Q: The target is a 3-hydroxyacyl-ACP dehydratase from Bacteroidota: MKKLFTIESVTATEPGNFRATARLNTTHEVFQGHFPEVPILPGVCSLYLIRICTETILGKKLQYVAVGTCKFSSVVEPLREETLLMNAKTEVQEETNEIKVSAELQYGTHPVLKMQALMKEVGI

The starting binder is an antibody Fv, numbered sequentially along each chain: VH: EVQLQQSGPELVKPGASVKMSCKASGYTSTDDWMHWNKQSHGKSLEWIGYIIPGATYNGYNHKFKGKATLTVDKSSSTAYMDVRTLTSEDSAVYYCGRSDFNSNTYWGQGTTLTVSS VL: DVLMTQTPLSLPVSLGDQASISCRSSQTDDPFIDDETLEWYLQKPGQSPKLLIYKISNRESGVPDRFSGSGSGTDFTLKISRVEAEDLGVYYCFQNLYGRQTFGGGTKLEIK

In silico complex, binder last:
């Protein structure tokens, strides 16, 4: 019943920049995978959260066009309740109207994901 | 404490445009979401869209794209909504509301728009 | 688009009665995101809506404890344990889903 994320805030910081916070359900079945003693947040779940927060702040439905660099840095510790913190920058690419997104995701003080990607509005 | 003061009632003819305002007091207005909602007489509220003044983000309900335009004047902490090409179906009370994303929404008192030939 | 369906549309009561209002969201089940944005508002004639309950079950400051919210998934309930005259008006459920706001159709709480 309880899902993986609860988004608690999405806030504009500077033109083109936003920050988001989310609670992580540390008991979610996704953490019962290959290494139950050392749980890992799958990258696809992190990419999903980044897209939803980007859609929220931009007021658009988006899809990934390409994921460029994507670096996983840390394991999530499910027994320790912390905030997922996202810091992101968006830039519209003038020639294509695609949106370049650079995002960093942390769990507490631990980095989870750092990535760059291109997104486009759905139906354009 | 945030307070939102909306402009007074408007009586306009079909085909005209109207610009209504929502002035915030009690904080700096750059980071919170300003939402606009329409309430036709005897009906529920319809969400029009939002604007975030500090970063110039905005988004619209598709139903109101091209009909309503949201802007902000940061120096006066005032948000504006322009509604164009008015018809009698645009007659409603329009509310601005400010949300901190955590569901605590502050509402203006409403601006009554009457579109009458 | 998300639709919020409230039942009943009208709820006649006597003062002191318990009242119960239901809200159903048409939101498709998101695979990863929990939605805790469900709110309840009361609107009295000539006034803007006023927040009663946020995040499904939390009472806003100054709201009497006779108001309680509950629910999960797509089904939510507002209960008033003992209706008072000041509770009369139109109740709305509401969701703020990723910056997009949706209101229910309203339930008028009125005296029999």
């Amino acid at each position: 019943m309880k899902k993986l994320f609860t988004i608690e805030s999405v806030t504009a910081t500077e033109p083109g920049n936003f920050r988001a916070t989310a609670r992580l359900n540390t008991t979610h079945e996704v953490f019962q995978g290959h290494f139950p003693e050392v749980p890992i947040l799958p990258g696809v779940c992190s990419l999903y959260l980044i897209r939803i927060c980007t859609e929220t702040i931009l007021g658009k439905k988006l899809q990934y066009v390409a994921v460029g660099t994507c670096k996983f840095s840390s394991v999530v510790e499910p027994l320790r309740e912390e905030t997922l913190l996202m810091n992101a920058k968006t830039e519209v690419q003038e020639e294509t109207n695609e949106i370049k997104v650079s995002a960093e995701l942390q769990y507490g003080t631990h980095p989870v994901l750092k990535m760059q990607a291109l997104m486009k509005e759905v139906g354009i | 404490e945030v307070q939102l003061q909306q402009s007074g009632p408007e009586l306009v003819k079909p085909g005209a445009s109207v610009k209504m305002s929502c002035k915030a007091s009690g904080y700096t207005s750059t980071d919170d979401w300003m939402h606009w909602n329409k309430q036709s007489h005897g009906k529920s509220l319809e969400w029009i869209g939002y604007i975030i003044p500090g970063a110039t983000y905005n988004g619209y309900n598709h139903k109101f794209k091209g009909k309503a335009t949201l802007t902000v004047d940061k120096s006066s902490s005032t948000a504006y909504m322009d509604v164009r090409t008015l018809t009698s179906e645009d007659s409603a009370v329009y509310y601005c509301g400010r949300s901190d994303f955590n569901s605590n929404t502050y509402w203006g008192q409403g601006t009554t728009l009457t579109v009458s030939s | 688009d998300v639709l919020m369906t409230q039942t009943p549309l009208s709820l006649p009561v006597s003062l002191g009665d318990q009242a119960s209002i239901s809200c159903r969201s048409s939101q498709t089940d998101d695979p990863f995101i929990d939605d805790e944005t469900l709110e309840w508002y009361l609107q009295k004639p000539g006034q803007s809506p006023k927040l009663l309950i946020y995040k499904i079950s939390n009472r806003e400051s100054g709201v009497p404890d006779r108001f309680s919210g509950s629910g999960s998934g797509t089904d939510f309930t507002l209960k008033i344990s003992r209706v008072e005259a000041e509770d009369l008006g139109v109740y709305y459920c509401f969701q703020n889903l990723y910056g997009r706001q949706t209101f229910g159709g309203g339930t008028k709480l009125e005296i029999k």

Where do they meet?

A: Every structure and outcome here comes from computation, not measurement. Light-chain CDR-L1 lies along target K2 to I7 and against the helix bearing Y48. The heavy chain covers the target strand around V10, the following loop and the helix end at T56 to G59.

Q: How does a round with light-chain D29->I and Y98->N fare?

A: It gives a much poorer predicted binder, with no reliable placement on the target. Light-chain D29 starts in a salt bridge with target K3, and Y98 rests against target I7, I52 and T56. Losing either the charge or the broad ring could be responsible. The start remains the running best.

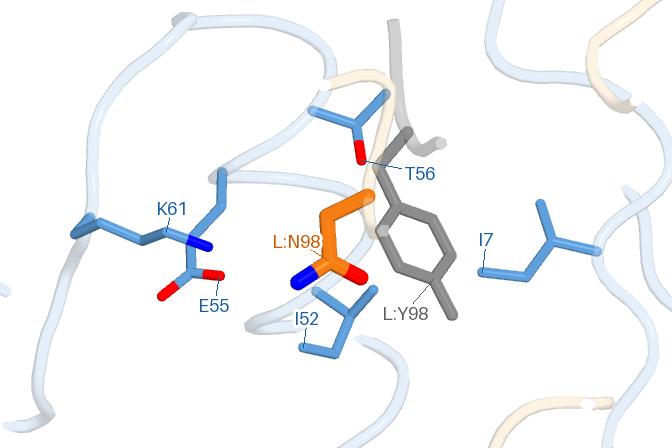
Light-chain Y98->N, old side chain gray and new orange, with target I7, I52, E55, T56 and K61 in blue. Each close-up shows one of several predicted models, with close polar atoms joined by dashes; the text counts only contacts that most of the models share.

Q: What about heavy-chain W33->Y with light-chain P31->E?

A: These swaps are expected to hurt badly, and no convincing complex emerges. Heavy-chain W33 hydrogen-bonds to the target V10 backbone while leaning on T56 and I57; light-chain P31 lies against target Y48. Tyrosine may not reproduce the tryptophan's geometry, and glutamate may loosen the loop, but their effects cannot be separated.

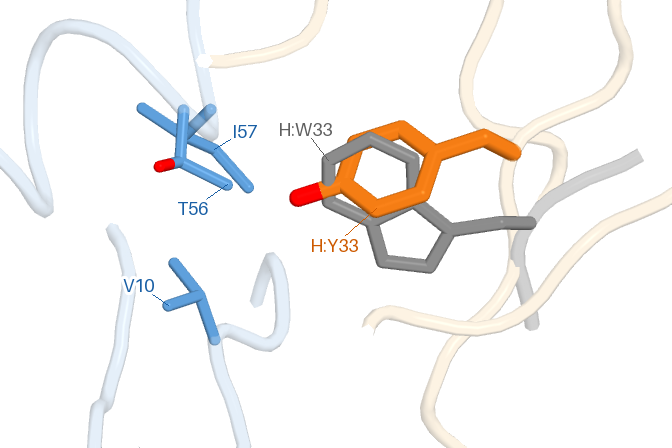
Heavy-chain W33->Y beside target V10, T56 and I57.

Q: And heavy-chain T105->E alone?

A: Predicted binding is about unchanged, so the swap is dropped. Neither residue makes a lasting target contact. A new contact between heavy-chain D31 and target T11 brings no evident benefit.

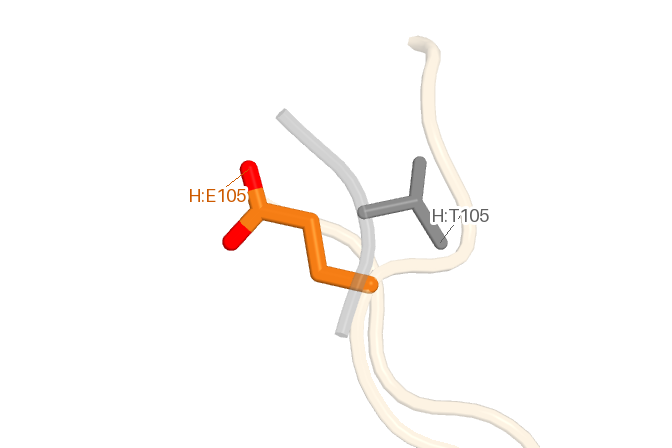
Heavy-chain T105->E, with no target residue near enough to draw.

Q: What comes of light-chain F32->L and E60->F?

A: The pair is expected to help and becomes the running best. Leucine keeps the backbone hydrogen bonds to target L4 and F5 and the packing against L4, C45 and Y48, and now also nestles against F5. A branched side chain may fit this hydrophobic patch more closely. Light-chain position 60 has no stable contact either way, though an indirect contribution remains possible.

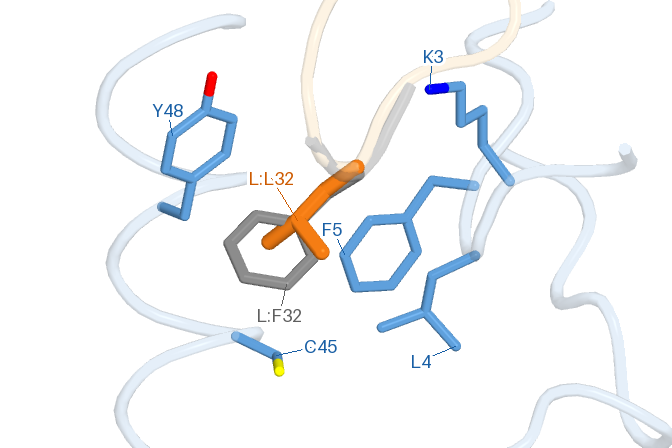
Light-chain F32->L among target K3, L4, F5, C45 and Y48.

Q: How about light-chain Y98->R?

A: This is a better predicted binder, and the swap carries forward. Like the tyrosine, arginine lies against target I52 and T56, plausibly using its long hydrocarbon stem. Elsewhere, heavy-chain Y50 stops packing against target G59, and light-chain D34 loses its packing with target K2 and a hydrogen bond to the K3 backbone. The contacts do not explain the gain.

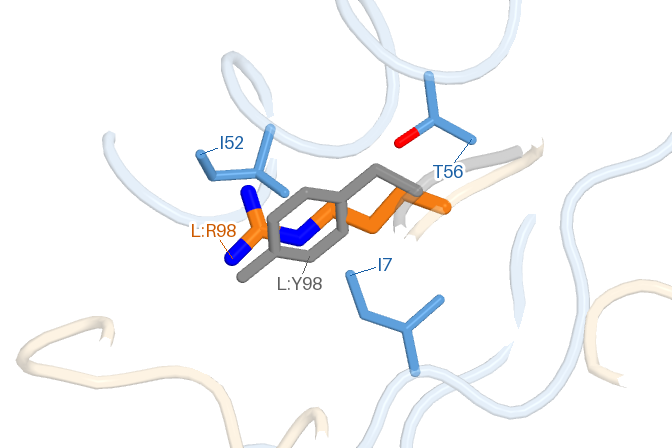
Light-chain Y98->R with target I7, I52 and T56.

Q: What do heavy-chain T56->V and F101->N do?

A: They are expected to hurt and are not kept. Heavy-chain F101 spreads across target I7 to V10 and T56, whereas the small, polar asparagine only grazes E8. At heavy-chain position 56, packing against target P15 fades to a brush with P15 and G16. Heavy-chain Y50 also loses its hydrogen bond to the target T56 backbone. Any of these losses could contribute.

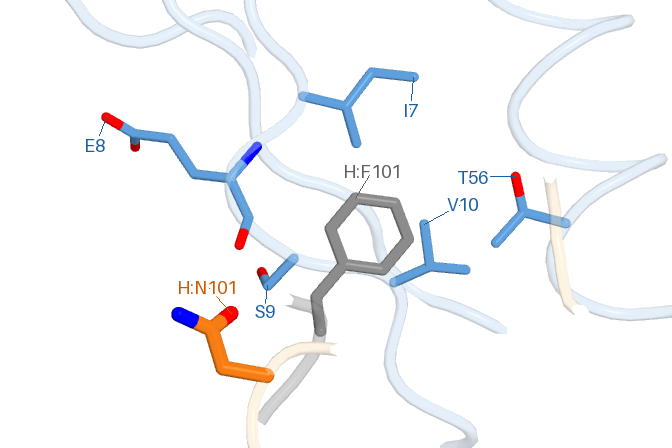
Heavy-chain F101->N facing target I7 to V10 and T56.

Q: And heavy-chain Y50->I?

A: That swap alone makes a far poorer predicted binder, whose position on the target is uncertain. The tyrosine hydrogen-bonds to the backbone of target T56, I57 and G59, where the helix ends. Helix ends expose unpaired backbone groups, and isoleucine has neither the hydroxyl nor the reach to meet them, which probably explains the drop.

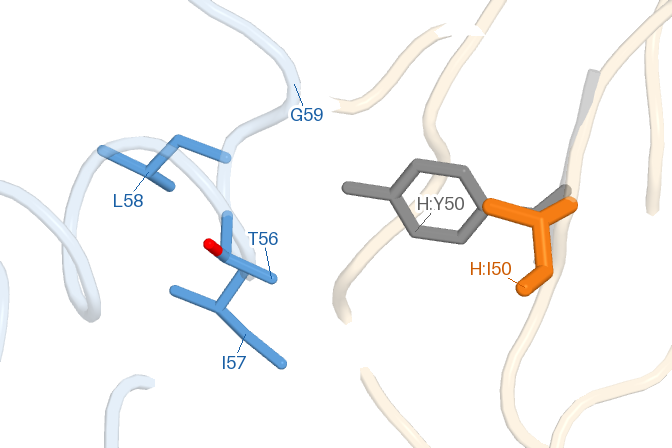
Heavy-chain Y50->I laid onto the earlier design's pose, with target T56 to G59.

Q: What happens with heavy-chain A55->G and T56->D?

A: Together they make a better predicted binder, the new running best. Heavy-chain G55 lightly brushes target A12, E14 and P15, where alanine has no lasting contact, and D56 stays against target P15. Heavy-chain G54 gains a backbone-to-backbone hydrogen bond with target E14, and heavy-chain Y50 regains its packing against target G59. Glycine's flexibility may let the loop settle closer, though neither swap is tested alone.

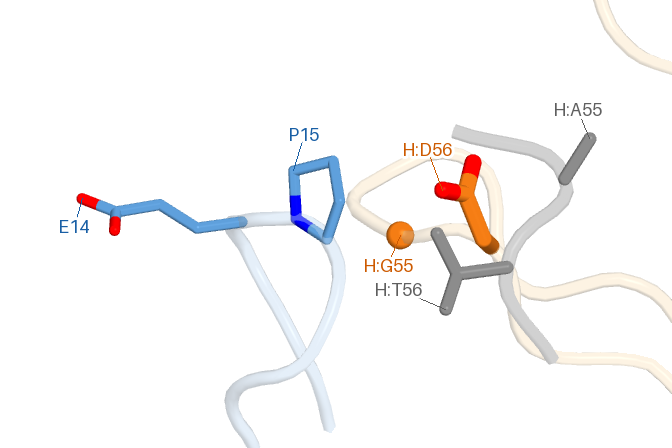
Heavy-chain A55->G and T56->D by target E14 and P15, with the old binder laid onto the new pose.

Q: What about heavy-chain T105->E with light-chain I33->V?

A: They are expected to make little difference, and the running best stands. The shorter valine keeps target F5 and I7 but no longer reaches Y48, while heavy-chain position 105 still has no regular partner. Heavy-chain I52 picks up target A12, and heavy-chain G54 loses its bond to target E14.

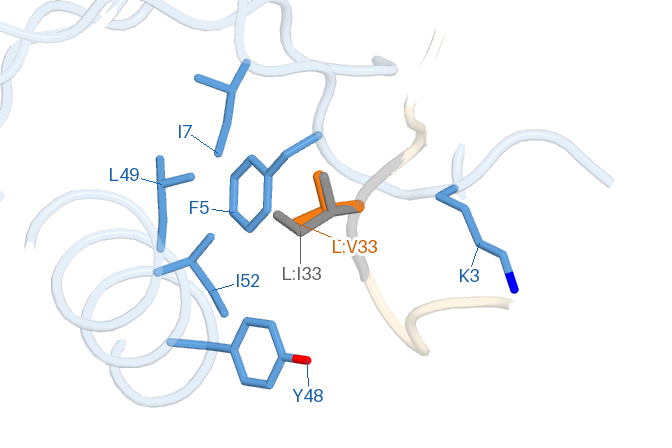
Light-chain I33->V near target F5, I7 and Y48.

Q: And light-chain I33->P with E36->Q?

A: This round is expected to hurt severely, leaving no dependable bound arrangement. Light-chain I33 sits against target F5, I7 and Y48, while E36 has no persistent contact in the running best. Proline could distort a stretch whose neighbouring residues pair with the target backbone, but the glutamine cannot be excluded as a cause.

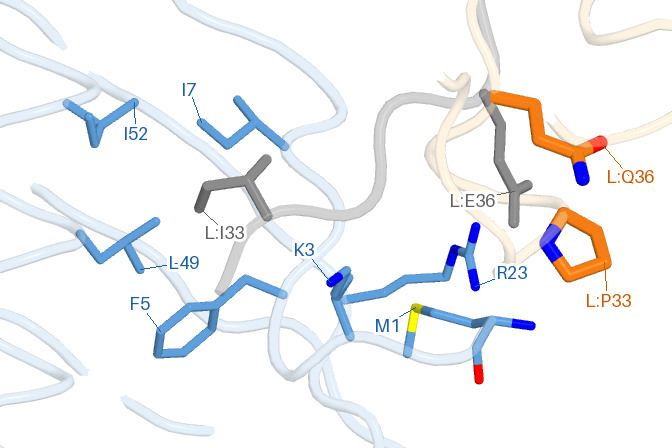
Light-chain I33->P and E36->Q laid onto the earlier design's pose, near target K3, F5, I7 and R23.

Q: How do heavy-chain D31->S and F101->P fare?

A: The result is a comparable predicted binder and is not kept. Serine adds faint contacts with target T11 to T13. Proline only skims target E8 and S9, giving up the phenylalanine's broad coverage, and heavy-chain Y50 loses its bond to target T56. Similar losses accompany the poorer asparagine round, so they alone do not explain that result.

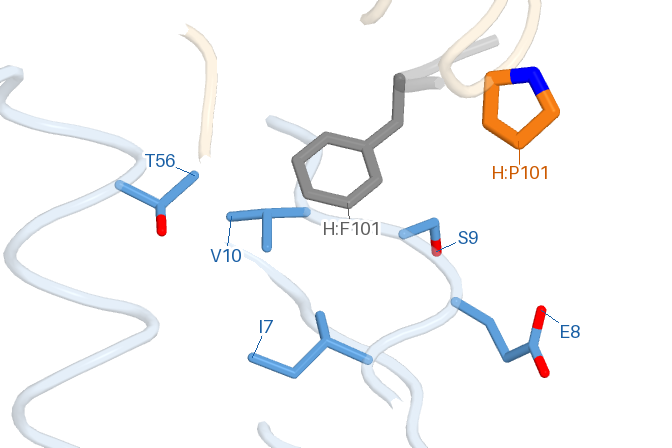
Heavy-chain F101->P facing target I7 to V10 and T56.

Q: What does light-chain D29->E do?

A: It is expected neither to help nor to hurt, so aspartate stays. In the running best, aspartate simply rests against target K3, and the longer glutamate forms a salt bridge there. Meanwhile light-chain P31 loses target Y48 and light-chain L32 loses target C45, perhaps offsetting the gain.

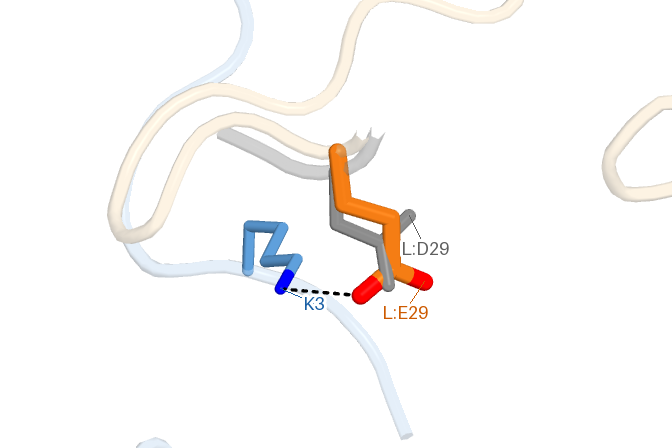
Light-chain D29->E beside target K3.

Q: And heavy-chain D31->S with light-chain I33->V?

A: Predicted binding stays about level, and neither is adopted. Serine again grazes target T11 to T13, and valine again keeps target F5 and I7 without Y48. Both valine rounds suggest that this position tolerates a slightly smaller branched side chain.

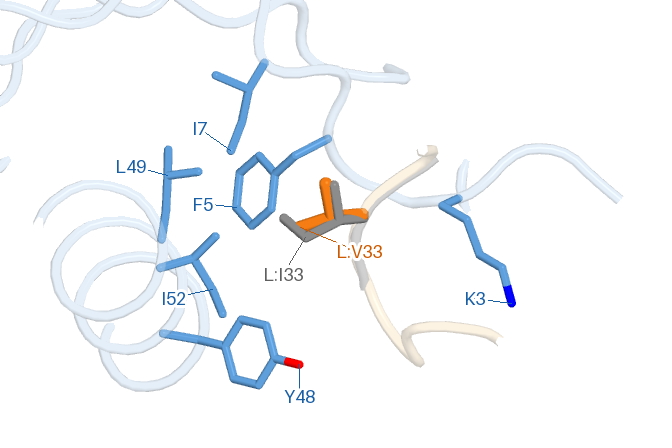
Light-chain I33->V with target F5, I7, Y48, L49 and I52.

Q: What about heavy-chain Y50->L with light-chain D34->E?

A: A much poorer predicted binder results, with no trustworthy pose. Leucine, like isoleucine, cannot make the tyrosine's hydrogen bonds to the target helix end. Light-chain D34 touches target M1 and K3 and bonds to the backbones of K2 and F5, an arrangement that the longer glutamate might strain. The earlier single swap points toward the tyrosine, but both may matter.

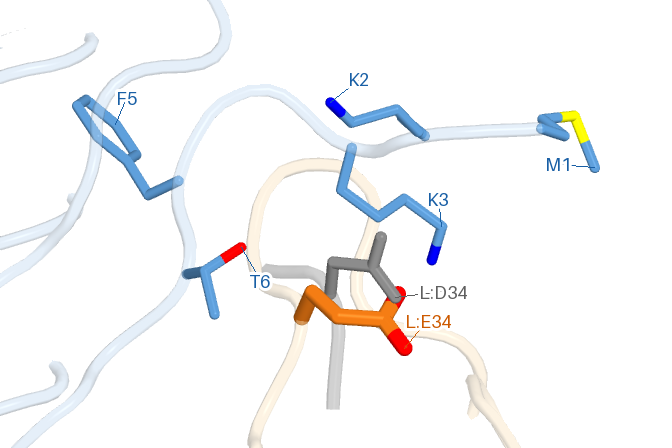
Light-chain D34->E with target M1, K2, K3, F5 and T6.

Q: Which design comes out best overall?

A: The one carrying light-chain F32->L, E60->F and Y98->R with heavy-chain A55->G and T56->D. It is a far better predicted binder than the start, and its interface is modelled with confidence.

Its sequence is: VH: EVQLQQSGPELVKPGASVKMSCKASGYTSTDDWMHWNKQSHGKSLEWIGYIIPGGDYNGYNHKFKGKATLTVDKSSSTAYMDVRTLTSEDSAVYYCGRSDFNSNTYWGQGTTLTVSS VL: DVLMTQTPLSLPVSLGDQASISCRSSQTDDPLIDDETLEWYLQKPGQSPKLLIYKISNRFSGVPDRFSGSGSGTDFTLKISRVEAEDLGVYYCFQNLRGRQTFGGGTKLEIK

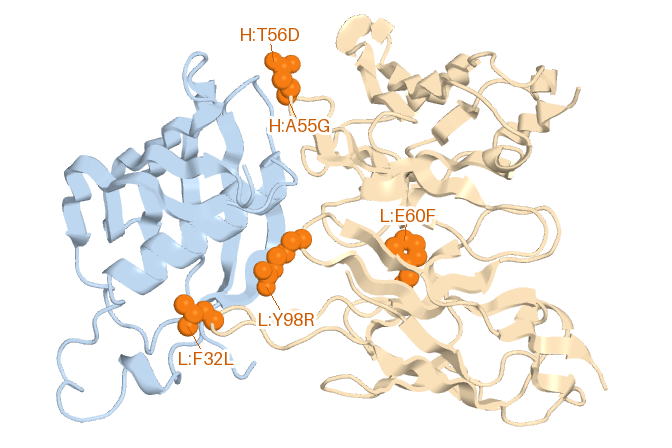
The final complex, target pale blue and binder pale orange, with side chains that differ from the start as orange spheres.

Q: What does this target want from a binder?

A: The predictions favor aromatic side chains that also hydrogen-bond to its backbone: heavy-chain Y50 at the helix end, W33 at target V10, and Y57 at target G16 and N17. The case is clearest for Y50, since W33 is changed only in a pair and Y57 never.

They also favor a CDR-L1 that pairs with the target backbone at L4 and F5, with leucine at light-chain 32, isoleucine or valine at 33 and aspartate retained at 34. Arginine is preferred over tyrosine at light-chain 98, and heavy-chain G55 with D56 suits the target loop at E14 and P15. Heavy-chain F101 covers the target strand, though its ring appears dispensable in one pairing.

The predictions argue against aliphatic residues at heavy-chain 50. From paired swaps only, they also caution against tyrosine at heavy-chain 33, asparagine at heavy-chain 101 or light-chain 98, isoleucine at light-chain 29, and glutamate at light-chain 31 or proline at 33.